# Fitting a nanobody to a roadblock-type dynein light chain

Let's begin with a methionine. It sits on a helix of our target, dynein light chain roadblock-type 2-like from Teleopsis dalmanni, offering a greasy foothold among charged neighbours. All the structures and binding outcomes here are inferred by computation, not observed.

Here is the target: MEKITDPNKRTRRYVEEAYEQIMKRPDIVDVLILNKIGNPVKTTMEEEIAIQCAGLYELLRLRAHYIVHKLDQEDELLMVRLRTGGTEVIICPDGNITCIVVQRPVDRMQT

And here is our starting nanobody: DVQLQASGGGSVQAGGSLRLSCVASQNINSFSNMGWYRQVPGSQRERVALIQGDKAYYAGSVEGRFTISRDNAKNSIYLQMNNLKPEDSAVYYCRAVGKRAYWGQGTQVTVSS

Predicted starting complex, target first:
Amino acid sequence: MEKITDPNKRTRRYVEEAYEQIMKRPDIVDVLILNKIGNPVKTTMEEEIAIQCAGLYELLRLRAHYIVHKLDQEDELLMVRLRTGGTEVIICPDGNITCIVVQRPVDRMQT
Amino acid sequence: DVQLQASGGGSVQAGGSLRLSCVASQNINSFSNMGWYRQVPGSQRERVALIQGDKAYYAGSVEGRFTISRDNAKNSIYLQMNNLKPEDSAVYYCRAVGKRAYWGQGTQVTVSS
């Protein structure tokens, strides 16, 4: 029987639950979940791409976090949405993890 | 150099079943994940099912109807598709991911109402 008091086991379970929920959406191209320090812990991406994306998107998240708090100390960053010509990237801080989702834009045909 | 060969597509009436197969040219334990994707003309390719480690993941639209499985001895994955609907009509592709992503040739699935 797995012990639930191990912090690493609680974190792995939380990551798996988040991953499962994200994976139910058919418009999801790729998923990348980062731990608290910004390292990949679960992903559908190629290895090299996951590492590159982790570094780049973590830097963006940190800057966005800074902006939100600088402008209003009582506010918090809930998500960053990047829309490009053919894809959309959603960056969601979620406790001790960051979920990065690459998806098809839901309204792309009207852009 | 990895090659993926997808097969098993065809035409079927709504409510019917099909089983897709994807054979890899190397040991499939070397991939971090494998899966099935589908594409209709004019749309982007979408993930249908993924097998990663000991777990399978499904798009919500196919959950409960489709089953992905792996046979390591045959270096193959399969997609069992039950209770097919016209909206399942698409070209289906298998994908394997390691250091790179590899794609198989498409196999057409056509579900008529």
């Amino acid at each position: 029987m797995e012990k639930i008091t191990d912090p690493n086991k609680r974190t792995r379970r939380y990551v798996e639950e988040a991953y499962e929920q994200i994976m139910k959406r058919p418009d999801i191209v790729d998923v990348l979940i980062l731990n608290k320090i910004g390292n990949p812990v679960k992903t559908t991406m190629e290895e090299e791409i996951a590492i590159q994306c982790a570094g780049l998107y973590e830097l963006l998240r940190l800057r966005a976090h800074y902006i939100v708090h600088k402008l209003d100390q009582e506010d918090e960053l809930l998500m960053v949405r990047l829309r490009t010509g053919g894809t959309e990237v959603i960056i969601c801080p979620d406790g001790n993890i960051t979920c990065i989702v690459v998806q098809r834009p839901v309204d792309r045909m009207q852009t | 150099d990895v090659q993926l060969q997808a097969s098993g597509g065809g035409s079927v009436q709504a409510g019917g079943s099909l089983r897709l197969s994807c054979v890899a040219s190397q040991n499939i334990n070397s991939f971090s994940n494998m899966g099935w994707y589908r594409q209709v003309p004019g749309s982007q390719r979408e993930r249908v099912a993924l097998i990663q480690g000991d777990k399978a993941y499904y798009a919500g639209s196919v959950e409960g109807r489709f089953t992905i499985s792996r046979d390591n001895a045959k270096n193959s994955i399969y997609l069992q598709m039950n209770n097919l609907k016209p909206e399942d009509s698409a070209v289906y592709y298998c994908r394997a991911v390691g250091k790179r992503a590899y794609w198989g040739q498409g196999t057409q699935v056509t579900v008529s109402s």

Numbering runs sequentially along each chain, without an antibody scheme. That methionine is the target's Met23, on the same helix as Glu16, Tyr19 and Glu20. The binder's CDR2 lies against this helix, while CDR1 and CDR3 meet the target stretch from Thr43 to Glu46. In each round, a script edits the working design, meaning the best so far.

## Round 1: L50V/A59D/K99N

With L50V/A59D/K99N, we get what is expected to be a far weaker binder. Leu50 in CDR2 rests on target Met23, and the shorter valine may not reach it. The variant has no reliable pose, so there are no new contacts to inspect, and we keep the starting design.

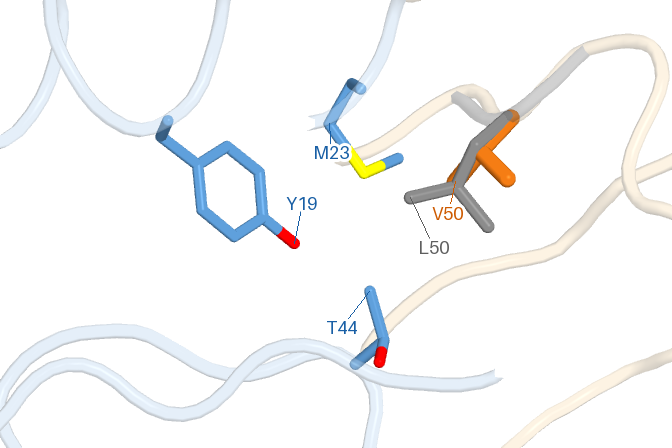
L50V is laid onto the earlier pose, with the old side chain gray, the new one orange, and target Tyr19, Met23 and Thr44 blue. In every panel, a dashed line is a polar contact in that particular model; only those that persist from model to model count as bonds in the text.

## Round 2: N29S/K55S/R100S

Next comes N29S/K55S/R100S, which is expected to be a much weaker binder. Lys55 in CDR2 forms a salt bridge with target Glu16, and serine has neither its reach nor its charge. Shedding positive charges beside an acidic surface may be why no convincing pose emerges.

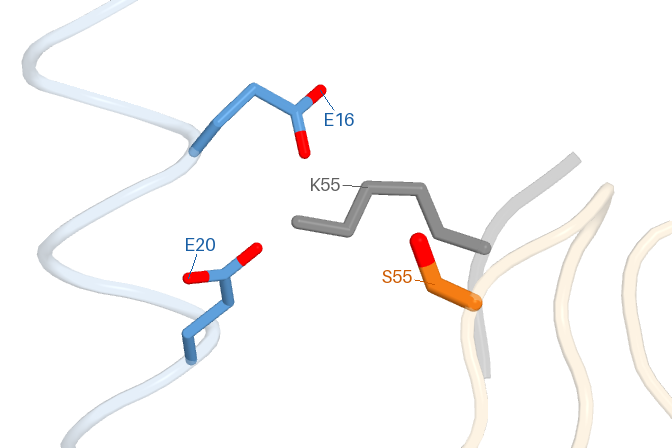
K55S is shown with target Glu16 and Glu20.

## Round 3: N33Q/G98K/A101E

N33Q/G98K/A101E is expected to be a stronger binder, and becomes the working design. In CDR1, Asn33 hydrogen-bonds to the backbone of target Thr44. Glutamine, one carbon longer, keeps that bond, lies against Thr44 and also reaches the backbone of Thr43. Elsewhere, binder Arg95 gains a backbone bond to target Thr44, while binder Arg47 loses one to target Ile28.

In CDR3, Lys98 only grazes target Glu47, and Glu101 brings a like charge close to target Glu46. Glutamine thus looks the likeliest contributor, but the edits arrive together.

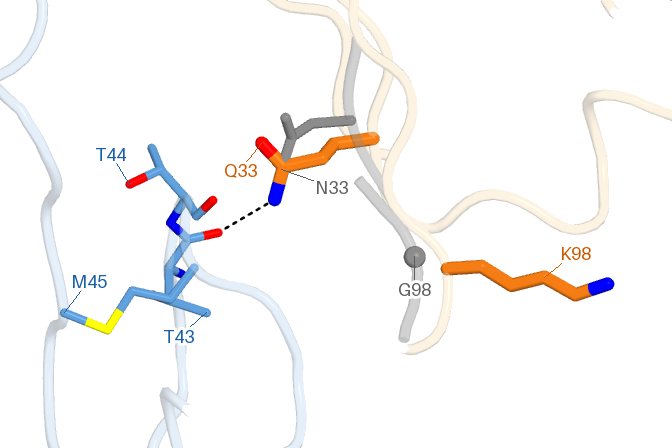
N33Q/G98K appears with target Thr43, Thr44 and Met45.

## Round 4: Y57G/A59L/R95Q

Y57G/A59L/R95Q is expected to be a far weaker binder. Consider what Tyr57 does in CDR2: it hydrogen-bonds to target Glu16 and Lys42 while covering Tyr19, Glu20 and Met23. Glycine removes that whole side chain, plausibly explaining the lack of a settled pose, though binder Arg95 goes too.

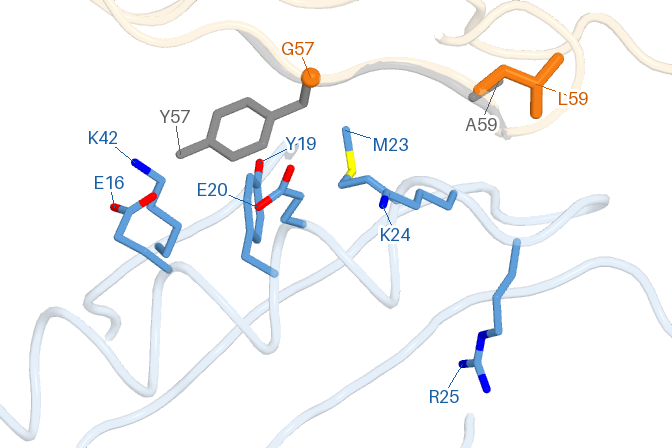
Y57G/A59L is overlaid on the earlier pose, near target Tyr19, Met23 and Lys24.

## Round 5: Y57V/K99A/R100N

Now take Y57V/K99A/R100N: we expect a much weaker binder, with no dependable pose. Valine keeps binder position 57 hydrophobic but lacks the ring and hydroxyl. The other edits strip positive charges from CDR3 near target Glu46, which may add to the cost.

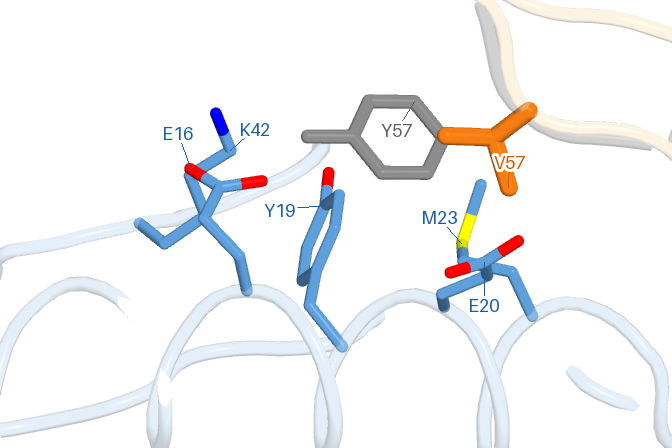
Y57V is set on the earlier pose, beside target Tyr19, Glu20 and Met23.

## Round 6: Q33F/G53D/R100T

The Q33F/G53D/R100T variant is expected to be a far weaker binder, and cannot be placed reliably. Phenylalanine has no amide to reproduce the bonds from binder Gln33 to the target backbone. Binder Gly53 makes no steady contact, but aspartate there could strain CDR2.

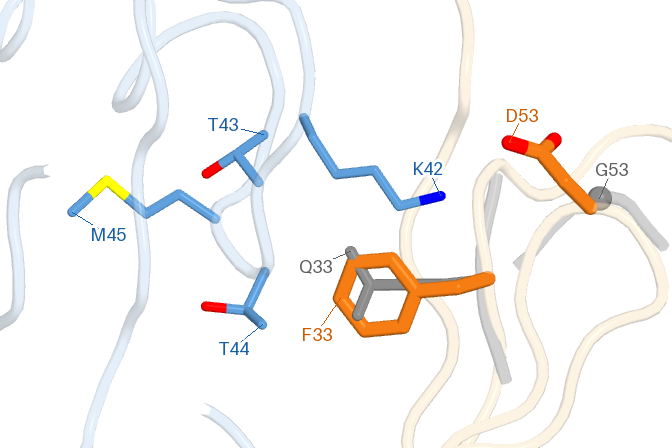
Q33F/G53D is shown with target Lys42 through Met45.

## Round 7: Q52L/Y58D/E101Y

From Q52L/Y58D/E101Y, a much weaker binder is expected. Gln52 in CDR2 links both halves of the site, hydrogen-bonding to target Tyr19 and the backbone of Thr43. Leucine is similar in size but can make neither bond, which may be why the pose becomes uncertain.

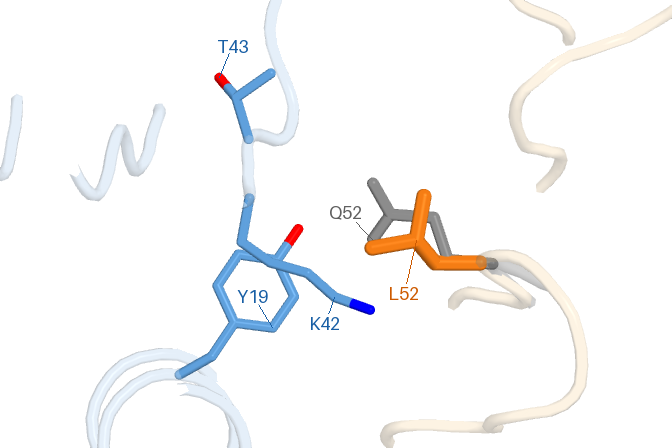
Q52L is placed on the earlier pose, among target Tyr19, Lys42 and Thr43.

## Round 8: A59G/R95Y/R100Y

A59G/R95Y/R100Y is expected to be a far weaker binder, without a trustworthy pose. Two CDR3 arginines become neutral aromatics. Of these, Arg95 bonds to the backbone of target Thr44, and a rigid ring probably cannot follow the same path.

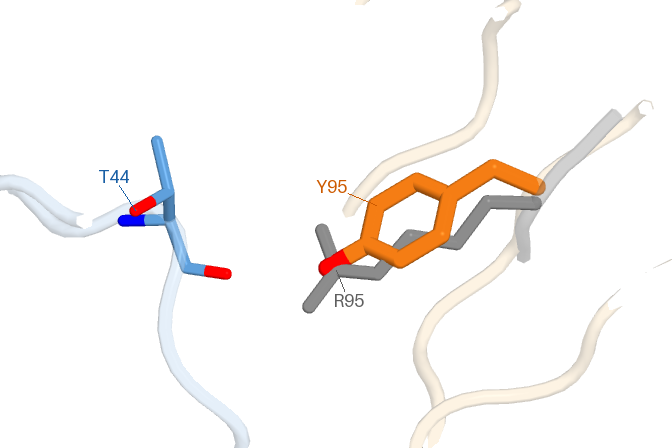
R95Y is superimposed on the earlier pose, beside target Thr44.

## Round 9: Q33F/K55S/E101A

What about Q33F/K55S/E101A? It is expected to be a much weaker binder, and its placement is unresolved. Binder Ala101 merely restores the starting residue, so suspicion falls on losing the Gln33 amide or the Lys55 charge, although that lysine now only brushes target Glu16.

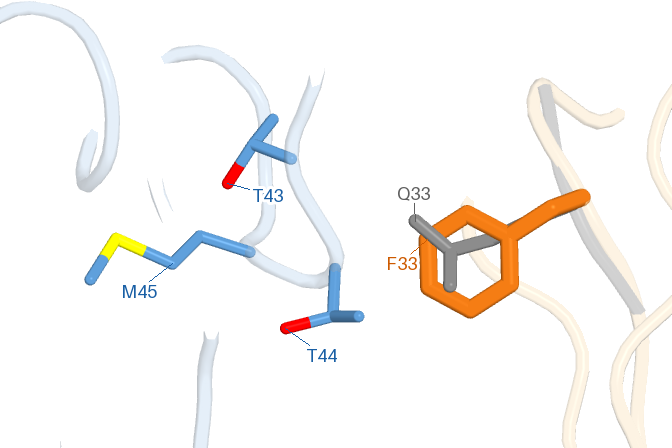
Q33F is laid onto the earlier pose, by target Thr43, Thr44 and Met45.

## Round 10: K55G/Y57I/E101G

With K55G/Y57I/E101G, we expect a far weaker binder. Isoleucine cannot replace the hydrogen bonds from binder Tyr57 to target Glu16 and Lys42, and the new glycines may loosen their loops. No clear pose is available to separate these ideas.

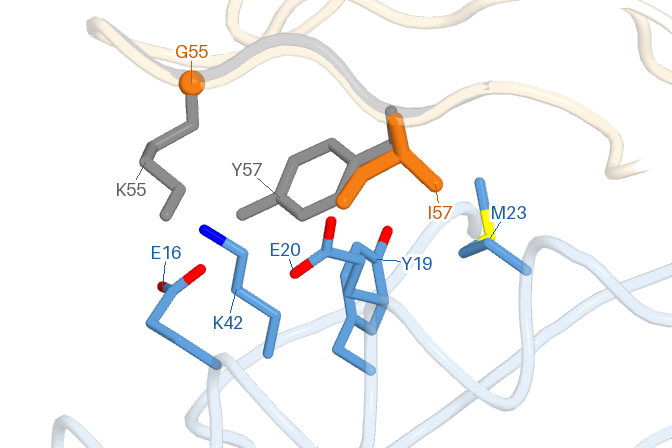
K55G/Y57I is overlaid on the earlier pose, facing target Glu16, Tyr19 and Lys42.

## Round 11: Q33N/K55S/E101A

Q33N/K55S/E101A is expected to be a much weaker binder, with no credible pose. Notice that two edits are reversions, leaving the starting nanobody plus K55S/G98K. Since the start does have a defined interface, this hints, alongside round 2, that a positive charge facing target Glu16 matters.

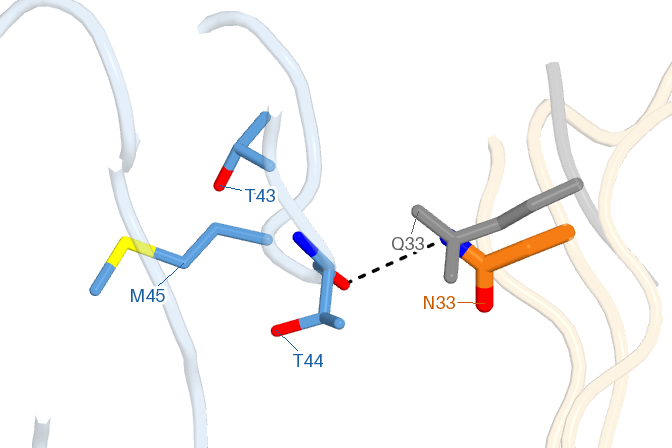
Q33N appears beside target Thr43, Thr44 and Met45.

## Round 12: L50F/Y58R/A59G

For L50F/Y58R/A59G, the expectation is a far weaker binder that finds no firm pose. All three CDR2 positions lie near target Met23. Phenylalanine may crowd a space that valine underfills, suggesting leucine is a good fit, though neither substitution is tested alone.

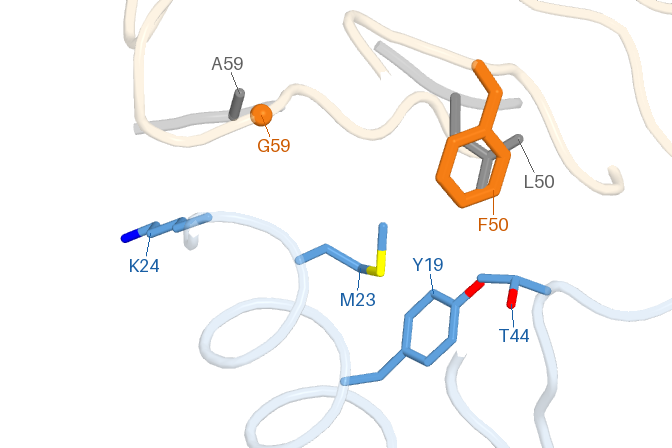
L50F/A59G is shown with target Tyr19, Met23, Lys24 and Thr44.

## Round 13: Q52Y/K99I/R100S

Q52Y/K99I/R100S is expected to be a much weaker binder, its position uncertain. Tyrosine can hydrogen-bond, but may be too bulky for the place binder Gln52 occupies between target Tyr19 and Thr43. CDR3 also loses positive charge.

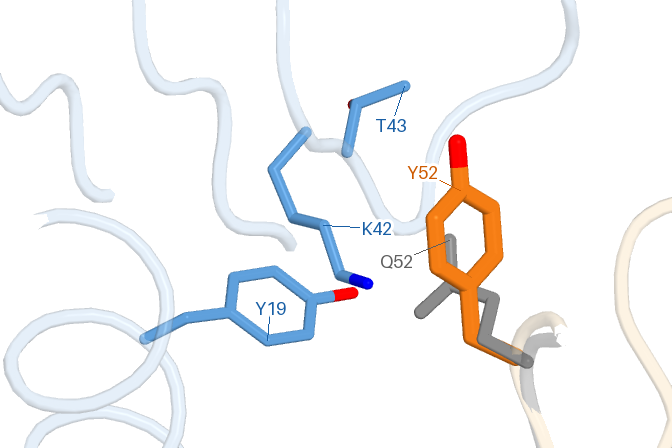
Q52Y is set on the earlier pose, near target Tyr19, Lys42 and Thr43.

## Round 14: Y57F/R95K/E101L

Turning to Y57F/R95K/E101L, we expect a far weaker binder, with no reliable pose. Two of these edits are subtle: phenylalanine keeps the ring without the hydroxyl, and lysine keeps the charge without arginine's broad bonding group. Precise hydrogen bonding may therefore matter, though binder Leu101 could also be responsible.

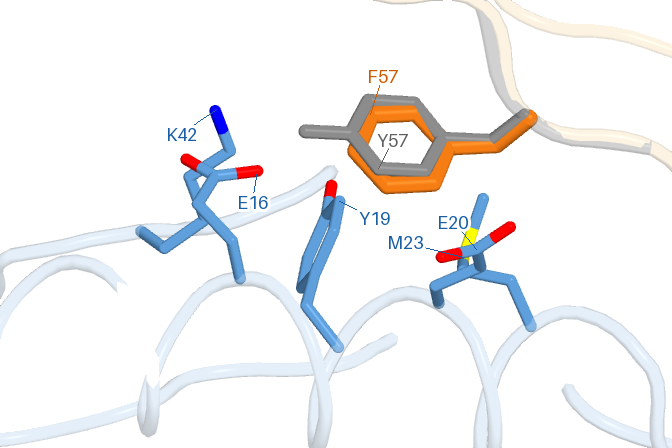
Y57F is placed on the earlier pose, with target Glu16, Tyr19 and Lys42.

## Round 15: Q33R/Y57N/R100K

Q33R/Y57N/R100K is expected to be a much weaker binder, and yields no convincing complex. Asparagine at binder position 57 is polar but probably too small to cover the target helix. Arginine at 33 may overshoot the target backbone that glutamine reaches.

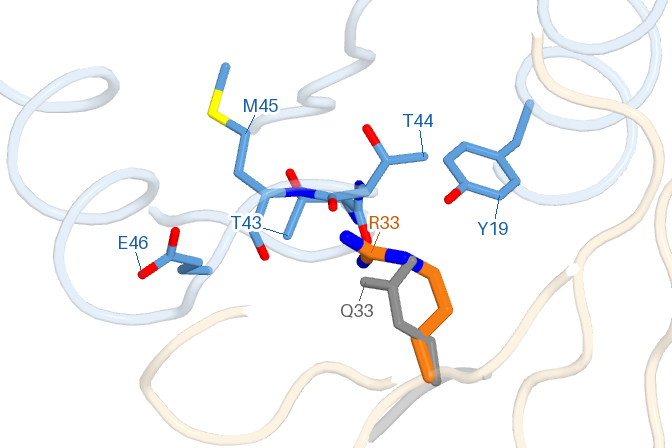
Q33R is superimposed on the earlier pose, near target Tyr19 and Thr43 through Glu46.

## Round 16: K55R/V97A/R100K

With K55R/V97A/R100K, the nanobody is expected to be a stronger binder, and we carry all three edits forward. Where binder Lys55 only skims target Glu16, Arg55 forms salt bridges with both Glu16 and Glu20. Its broad charged tip suits acids one helical turn apart.

In CDR3, Ala97 largely withdraws from target Glu46, while Lys100 settles against target Glu48. Binder Arg95 gains a salt bridge to target Glu46, perhaps because alanine leaves room. Binder Arg47 also pairs with target Asp30, and binder Gln33 bonds to the backbone of target Met45. No single edit can claim the gain.

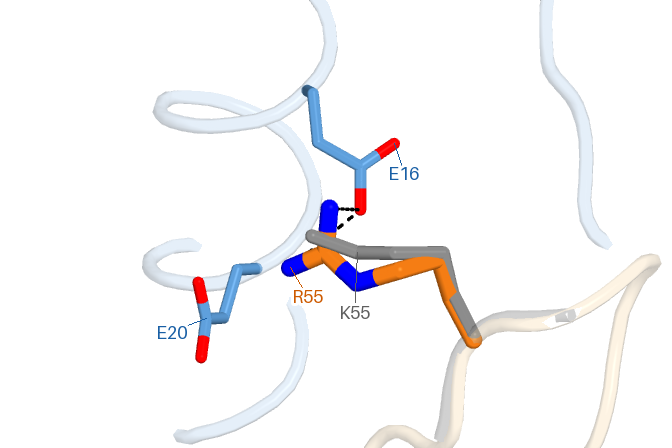
K55R is shown with target Glu16 and Glu20.

## Round 17: Y57E/Y58D/R95K

Y57E/Y58D/R95K is expected to be a far weaker binder, lacking a settled pose. Two CDR2 rings become acids near a helix bearing target Glu16 and Glu20, so repulsion probably compounds the lost packing. Binder Lys95 may also fail to span target Thr44 and Glu46 as arginine does.

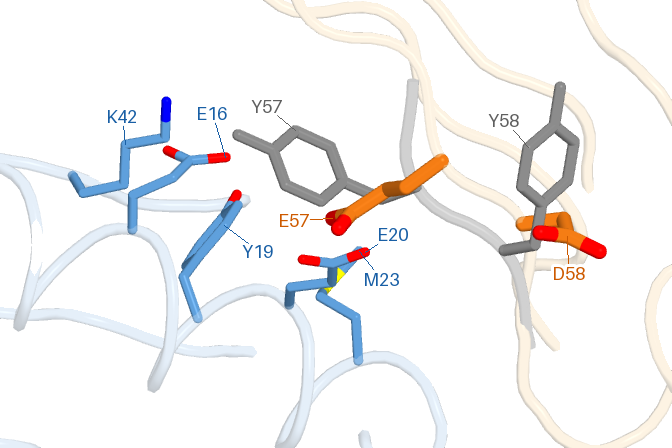
Y57E/Y58D is laid onto the earlier pose, facing target Glu16, Glu20 and Met23.

## Round 18: Q33G/A97Y/E101S

Q33G/A97Y/E101S is expected to be about as strong a binder as the working design, which we keep. Binder Gly33 gives up glutamine's contacts, but Tyr97 takes over the same stretch, bonding to the backbone of target Thr43 and lying along Thr44, Met45 and Glu46. Binder Ser101 replaces a like-charge encounter with a hydrogen bond to target Glu46, while binder Arg47 rearranges and loses its bridge to target Asp30. Gains and losses apparently cancel.

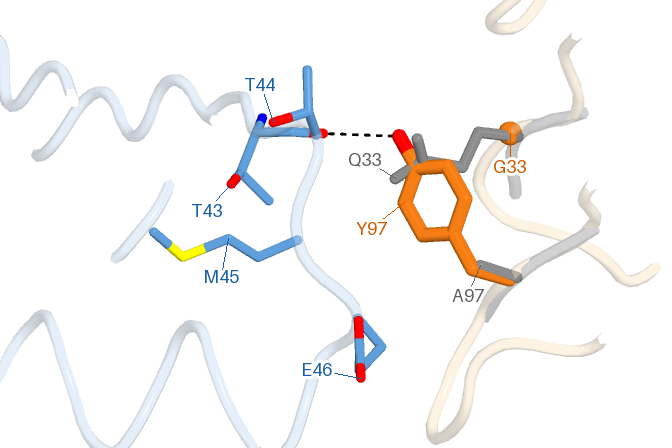
Q33G/A97Y appears with target Thr43 through Glu46.

## Round 19: Y58F/A59V/R95L

From Y58F/A59V/R95L, we expect a much weaker binder, with no dependable pose. Binder positions 58 and 59 touch the target only lightly. The likelier cost is Leu95, which can neither hydrogen-bond to target Thr44 nor pair with Glu46.

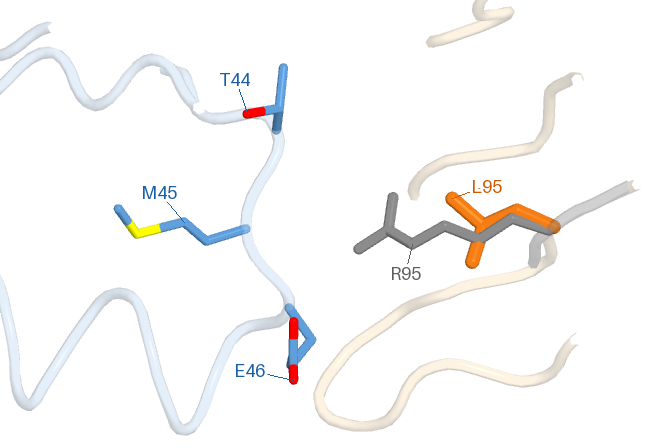
R95L is overlaid on the earlier pose, beside target Thr44, Met45 and Glu46.

## What this target wants

The best design comes from round 16, carries N33Q/K55R/V97A/G98K/R100K/A101E, and is expected to be a far stronger binder than the start, with a confidently modelled interface.

Here is its sequence: DVQLQASGGGSVQAGGSLRLSCVASQNINSFSQMGWYRQVPGSQRERVALIQGDRAYYAGSVEGRFTISRDNAKNSIYLQMNNLKPEDSAVYYCRAAKKKEYWGQGTQVTVSS

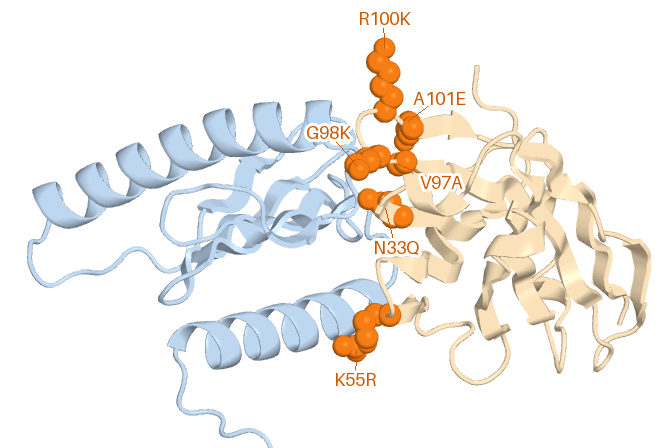
The final complex shows the target in pale blue and the binder in pale orange, with side chains that differ from the start as orange spheres.

Because edits always come in groups, our lessons are inferences. Against the target helix, the predictions favor a medium-sized hydrophobe, binder Leu50, on target Met23; an amide, Gln52, at target Tyr19; and a long cation, Arg55, across target Glu16 and Glu20. At binder position 57 they favor tyrosine, with both ring and hydroxyl.

Along target Thr43 to Glu48, they favor side chains that bond to the backbone: binder Arg95, together with Gln33 or possibly Tyr97 in its stead. Binder lysines 98 to 100 line the acidic end through backbone bonds and packing, while framework Arg47 and Gly60 hold target Asp30 and Lys24, respectively.

What the predictions steer us away from is replacing binder Tyr57, Gln52 or Arg95, resizing Leu50, stripping the positive charge from position 55, or adding acids to CDR2 opposite an already acidic helix.